The surface this nanobody covers on a bacterial GATA-type domain-containing protein combines helices and loops, with a hydrophobic patch, exposed aspartates and a few basic side chains.

Target: MGHNDHMEDDGFNDFLQEVLNGESLEKATEGITKLVIDKGVNSLSEKQRYVFKRDVLDVYTIDGCTRCESPVPWSEMYAATDNGGLCNYCWHMSEKIKHE

Starting nanobody: QVQLQESGGGLVQAGGSLRLSCAASGRTFSISSRGWYRQAPGKEREFVATIVGETLTFYADSVKGRFTISRDNAKNTVYLQMNSLKPEDTAVYYCAARVLDLSVPPGAGRKVTYYWGQGTQVTVSS

A model of the two together, with the target as the first chain:
């Protein structure tokens, strides 16, 4: 059994909570997401992992910032998938340009 | 528009190891996740492993503990390290990428587009 639990303070559960707060998820998907927050990803059955990947992770995550290509930390991930794919730094730069 | 190219397949004895590679090119920044699937003759394609973001990984129960997915951002490449190979791991292995349409808000019916590589054969002899 590999060590695949989250590093403490990586922000993944906070990201999931942001998704729960901001989105109207299907009831099954909502329940699975709450279960992950409560007990971790490893608590899911194989079918639950499939739903979680398809309906949460595939929809609300990206590999990197569309401007600087740096990885997007979990603390910025929900906002990034809603703002066109920008990390916090690049988002602030784009807002600065608009107002100047 | 993402292109995926697998490499690293081949013939290996049971108990051996292989490392598959999948290089991505094109509009790779909007990739949501990358993964590996496999298809044995006469069977449906089945999930093997996925990586989301930098470090979040998921595995099919049949490969957990034996296979490791990882990524190298500088090379835009995802790897599947396959250890303790068994004859039942024999299959064509496909790299897959899930790509978001970031022009659509999440709650407005955002589409996820799937891109696949051409596959690489892995054969595990007894």

Residues are numbered sequentially along each chain, without an antibody numbering scheme. All structures and binding outcomes are predictions from a modeled interface, not measurements. Each step alters the reference, the best design so far; substituted residues are the binder's, and their contact partners the target's.

## Step 1: L56K

Problem: Leu56 in CDR2 rests against target Phe12, Leu57 and Trp74. What does L56K do?

Solution: Predicted binding is sharply reduced. No reliable pose emerges, plausibly because burying a charge in this hydrophobic patch is costly.

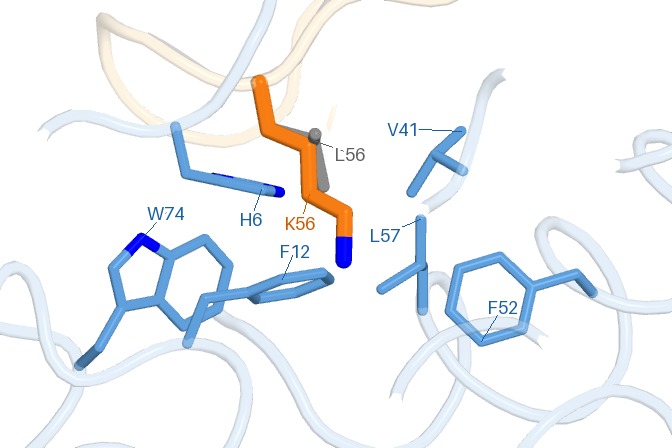
L56K overlaid on the reference pose near Phe12, Leu57 and Trp74, with the old side chain gray, the new orange and target residues blue. Here and below, any dashes link polar atoms that lie close in one sampled model; some don't hold up in repeat predictions, and the text doesn't count them.

## Step 2: S33T/L100I

Problem: Ser33 in CDR1 hydrogen-bonds to target Asp58, and Leu100 in CDR3 touches Val59. How does S33T/L100I fare?

Solution: It outperforms in silico and becomes the reference. Thr33 keeps the bond, while Ile100 only grazes the target. Both side chains are beta-branched and may steady their loops, but neither can be credited alone.

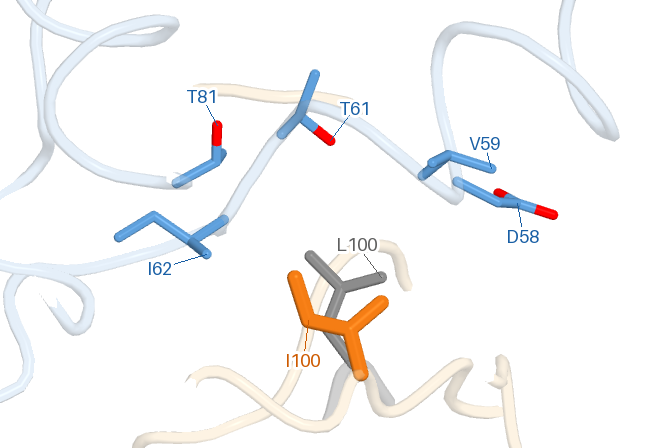
L100I beside target Asp58, Val59, Thr61 and Ile62.

## Step 3: V52T/T55R

Problem: In CDR2, Val52 contacts target Leu57 and Thr61, while Thr55 brushes Asp10. What follows from V52T/T55R?

Solution: The pair is expected to reduce affinity. Arg55 forms a salt bridge with Asp10, and Thr52 keeps valine's partners. Placing a hydroxyl against Leu57 may cost more than the bridge returns.

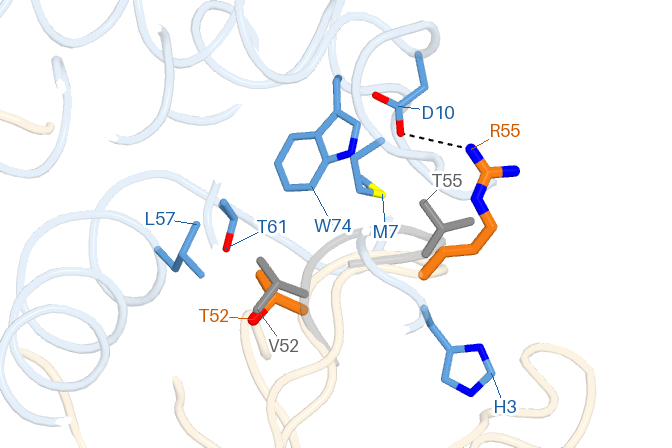
V52T/T55R near target Asp10, Leu57 and Thr61.

## Step 4: S32M

Problem: Ser32 in CDR1 hydrogen-bonds to target Leu57, Asp58, Thr61 and Asp63, mostly through their backbone. How does S32M compare?

Solution: Predicted binding is essentially unchanged, and the reference stays. Met32 barely reaches Asp63, but binder Thr33 switches its bond from Asp58 to Asp63, perhaps compensating.

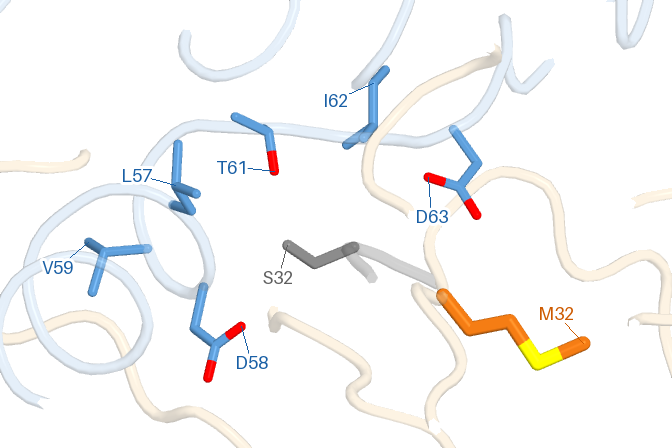
S32M beside target Asp58, Thr61 and Asp63.

## Step 5: T33K

Problem: Thr33 hydrogen-bonds to target Asp58. What happens when T33K brings a positive charge?

Solution: The variant is far less likely to bind, by the model, and has no dependable pose. Lysine may be too long here, despite the acid nearby.

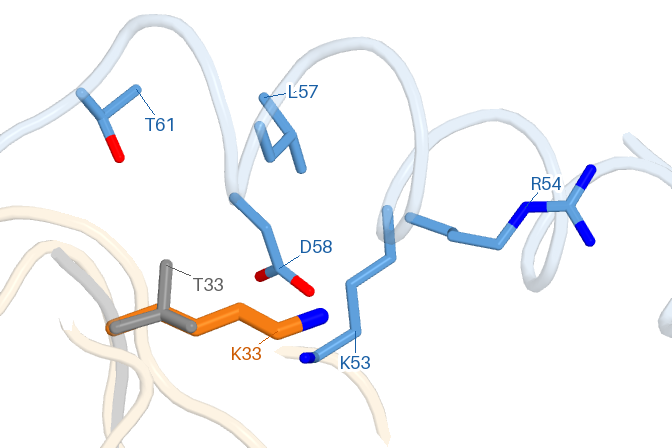
T33K overlaid on the reference pose near target Lys53, Arg54 and Asp58.

## Step 6: T28A/L56H

Problem: Thr28 in CDR1 has no steady partner; Leu56 touches target Met7, Phe12, Leu57 and Trp74. What does T28A/L56H do?

Solution: It is predicted to be very damaging. Ala28 stays uninvolved, while His56 hydrogen-bonds to Asp10 and Trp74 but loses Met7 and Leu57. Polar bonds probably cannot replace that hydrophobic packing, though the substitutions are not separated.

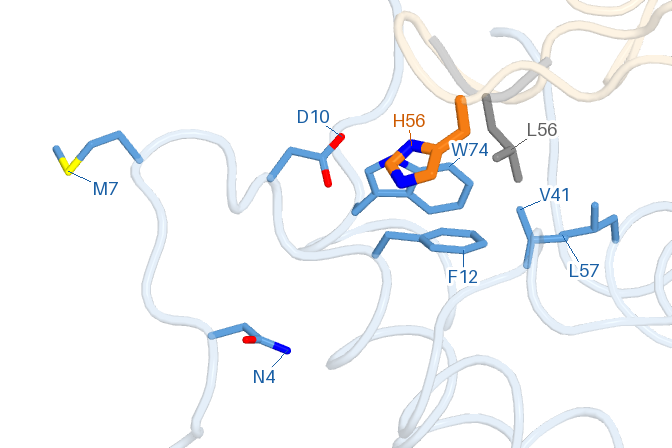
L56H among target Asp10, Phe12 and Trp74.

## Step 7: T55S/P106S

Problem: Thr55 grazes target Asp10, and Pro106 in CDR3 lies against Tyr60 and Asp82. Where does T55S/P106S rank?

Solution: It is predicted to be tolerated, without displacing the reference. Ser55 has no steady contact, and Ser106 trades packing for hydrogen bonds to Asp82, apparently an even exchange.

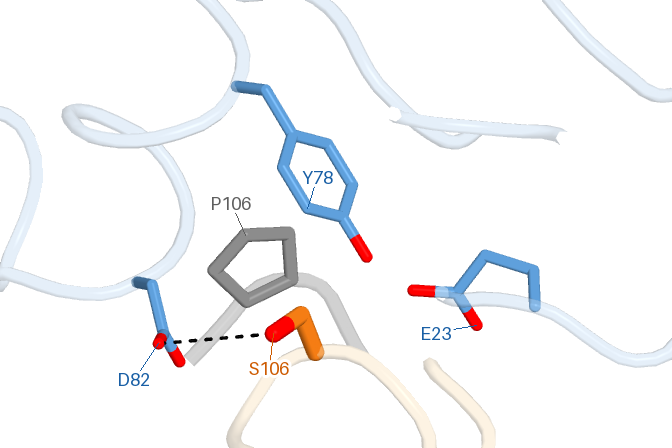
P106S near target Glu23, Tyr78 and Asp82, with the old binder overlaid on the new pose.

## Step 8: F29W/T33A

Problem: In CDR1, Phe29 touches target Thr66 and Thr33 bonds to Asp58. What comes of F29W/T33A?

Solution: It underperforms heavily in silico. Trp29 still meets Thr66, but Ala33 has no hydroxyl to bond with, and binder Ser32 loses contacts too. That may loosen CDR1, although tryptophan's bulk could contribute.

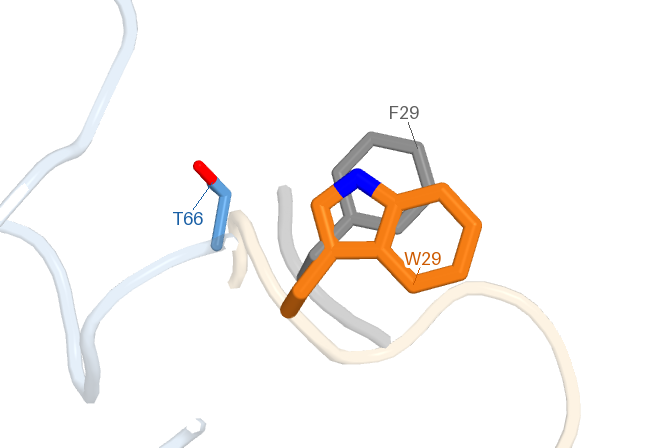
F29W beside target Thr66.

## Step 9: F58L

Problem: Binder Phe58 in CDR2 sits against target Val41, Phe52 and Leu57. How does F58L fare?

Solution: It is expected to enhance affinity and is carried forward. Leu58 contacts Val41, Arg49 and Leu57, while binder Phe47 and Tyr114 gain contacts with target Lys53. The smaller hydrophobe may let its neighbors settle closer.

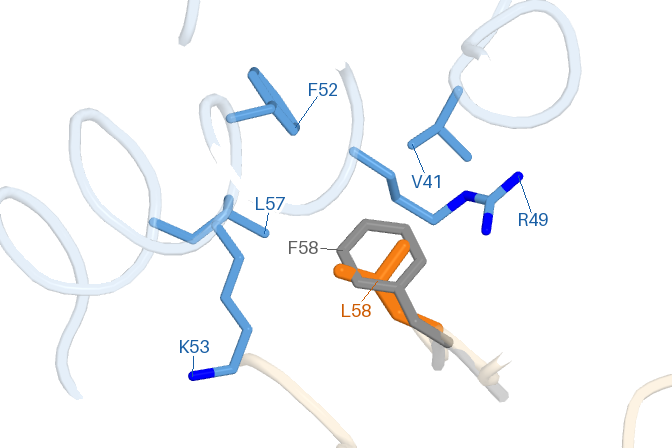
F58L among target Val41, Arg49, Phe52 and Leu57.

## Step 10: I31R

Problem: Ile31 in CDR1 touches target Ile62 and Thr66 and shares a backbone hydrogen bond with Asp63. What does I31R do?

Solution: Predicted binding is about the same, so Ile31 stays. Arg31 only skims Asp63, Gly64 and Cys65; new packing elsewhere may offset the loss.

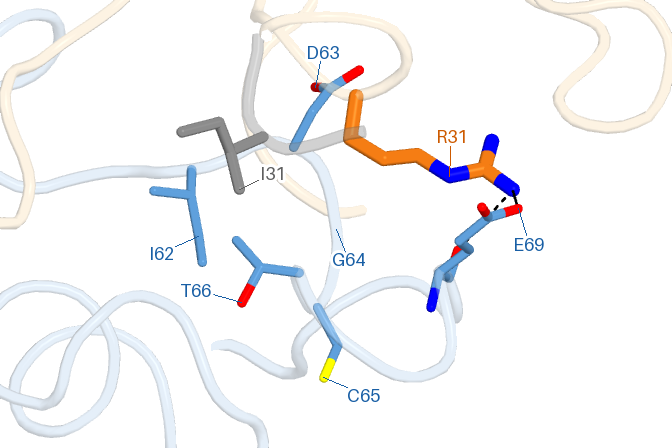
I31R near target Asp63, Gly64 and Cys65.

## Step 11: S30T/L56S

Problem: Ser30 in CDR1 contacts target Gly64 and Glu69, while Leu56 covers Phe12 and Leu57. How does S30T/L56S compare?

Solution: It is much less likely to bind, by the model, and no trustworthy pose results. Small, polar Ser56 is the likelier cause, given the other polar replacements there.

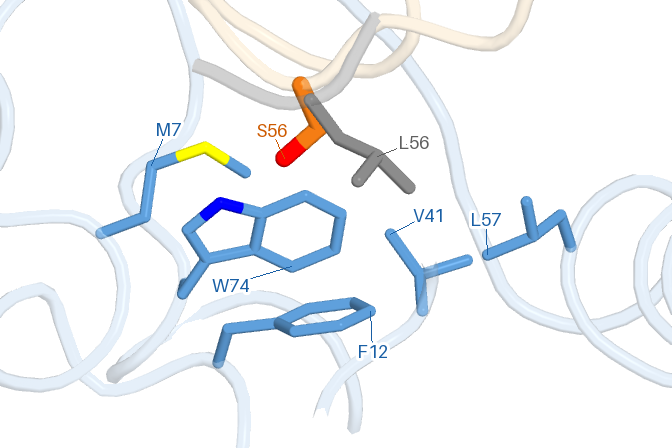
L56S overlaid on the reference pose near target Phe12, Leu57 and Trp74.

## Step 12: L102F

Problem: Leu102 in CDR3 leans on target Thr81 and Gly84. What follows from L102F?

Solution: Predicted binding is reduced. Phe102 keeps both partners and adds Ile62 and Gly85, so the contacts do not explain the decline.

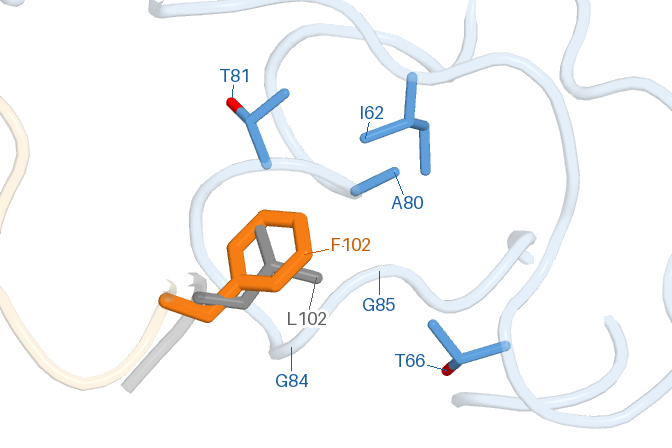
L102F among target Ile62, Thr81, Gly84 and Gly85.

## Step 13: F29Y/S30T

Problem: Phe29 and Ser30 both touch target Glu69, and Ser30 bonds backbone to backbone with Gly64. Where does F29Y/S30T rank?

Solution: It roughly matches the reference in silico and is not kept. Tyr29 meets Thr66 and Thr30 has no steady partner, suggesting the old contacts are dispensable.

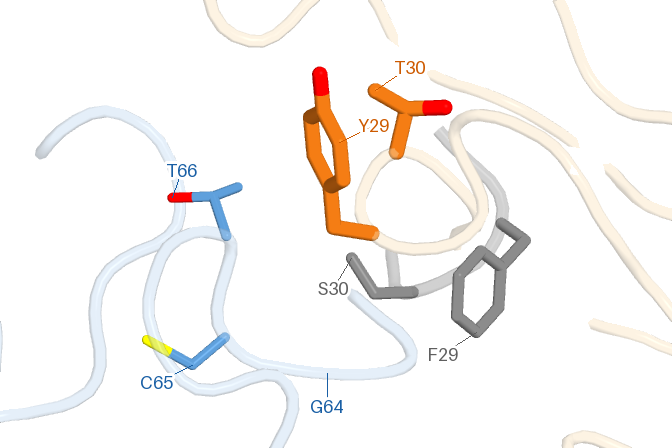
F29Y/S30T near target Gly64, Cys65 and Thr66, with the old binder overlaid on the new pose.

## Step 14: L56I/R98N

Problem: Leu56 contacts target Phe12 and Leu57; Arg98 in CDR3 forms a salt bridge with Asp58 and bonds to Thr61. What does L56I/R98N do?

Solution: It is predicted to be tolerated, leaving the reference in place. Ile56 rests on Phe12 and Trp74, and Asn98 hydrogen-bonds to Asp58. Each probably preserves enough of the original chemistry.

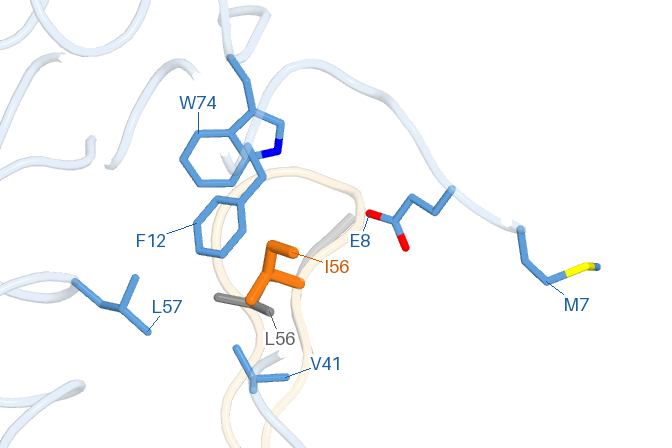
L56I beside target Phe12, Leu57 and Trp74.

## Step 15: Y59W

Problem: The backbone of Tyr59 in CDR2 hydrogen-bonds to target Arg49. How does Y59W fare?

Solution: Predicted binding is essentially unchanged, and Tyr59 stays. Trp59 only brushes Arg49, suggesting that this bond contributes little.

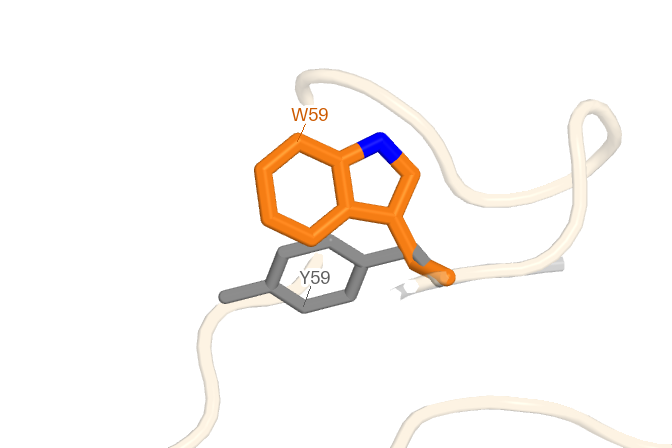
Y59W, with no target residue close enough to draw.

## Step 16: T33Y/I100T

Problem: Thr33 now bonds to target Asp63, and Ile100 touches Val59. What comes of T33Y/I100T?

Solution: The pair is expected to reduce affinity. Tyr33 lies against Leu57 and Asp58 and bonds to the latter, while Thr100 bonds to Asp58's backbone. Crowding by tyrosine or lost packing on Val59 could be responsible.

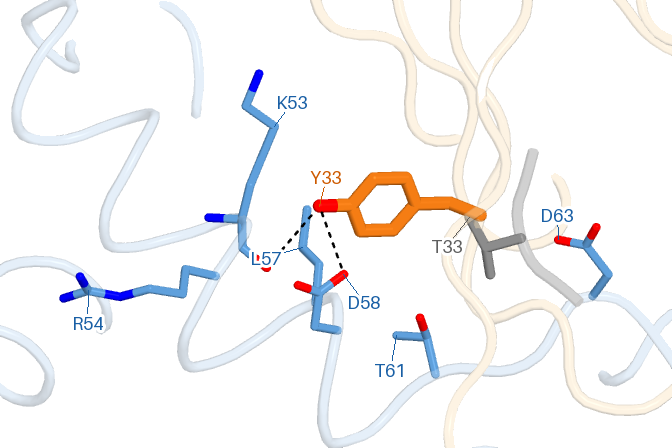
T33Y near target Leu57, Asp58 and Asp63.

## What the target favors

The best design is S33T/F58L/L100I, which far outperforms the start in silico and has a confidently predicted interface.

Final nanobody: QVQLQESGGGLVQAGGSLRLSCAASGRTFSISTRGWYRQAPGKEREFVATIVGETLTLYADSVKGRFTISRDNAKNTVYLQMNSLKPEDTAVYYCAARVIDLSVPPGAGRKVTYYWGQGTQVTVSS

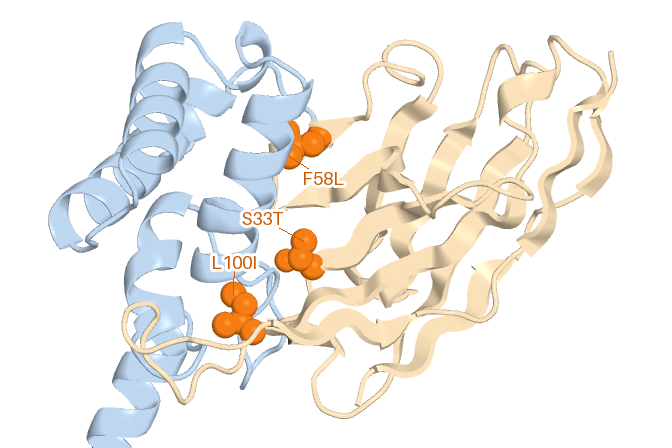
The final complex, with the target pale blue, the binder pale orange and the substituted side chains as orange spheres.

The predictions favor aliphatic side chains in CDR2 over the target's hydrophobic patch: leucine or isoleucine at binder position 56, leucine over phenylalanine at 58, and probably valine at 52. Facing target Asp58 and Asp63, they favor a small hydroxyl-bearing residue at binder position 33, best as threonine paired with Ile100. Binder Arg71 and Arg98 form salt bridges with those aspartates, although asparagine at 98 is tolerated alongside Ile56.

Binder positions 29 to 32, 59 and 106 appear more permissive. The predictions argue against polar or charged residues at 56, lysine at 33 and phenylalanine at 102, and less certainly against alanine or tyrosine at 33. Extra contacts alone do not ensure better predicted binding.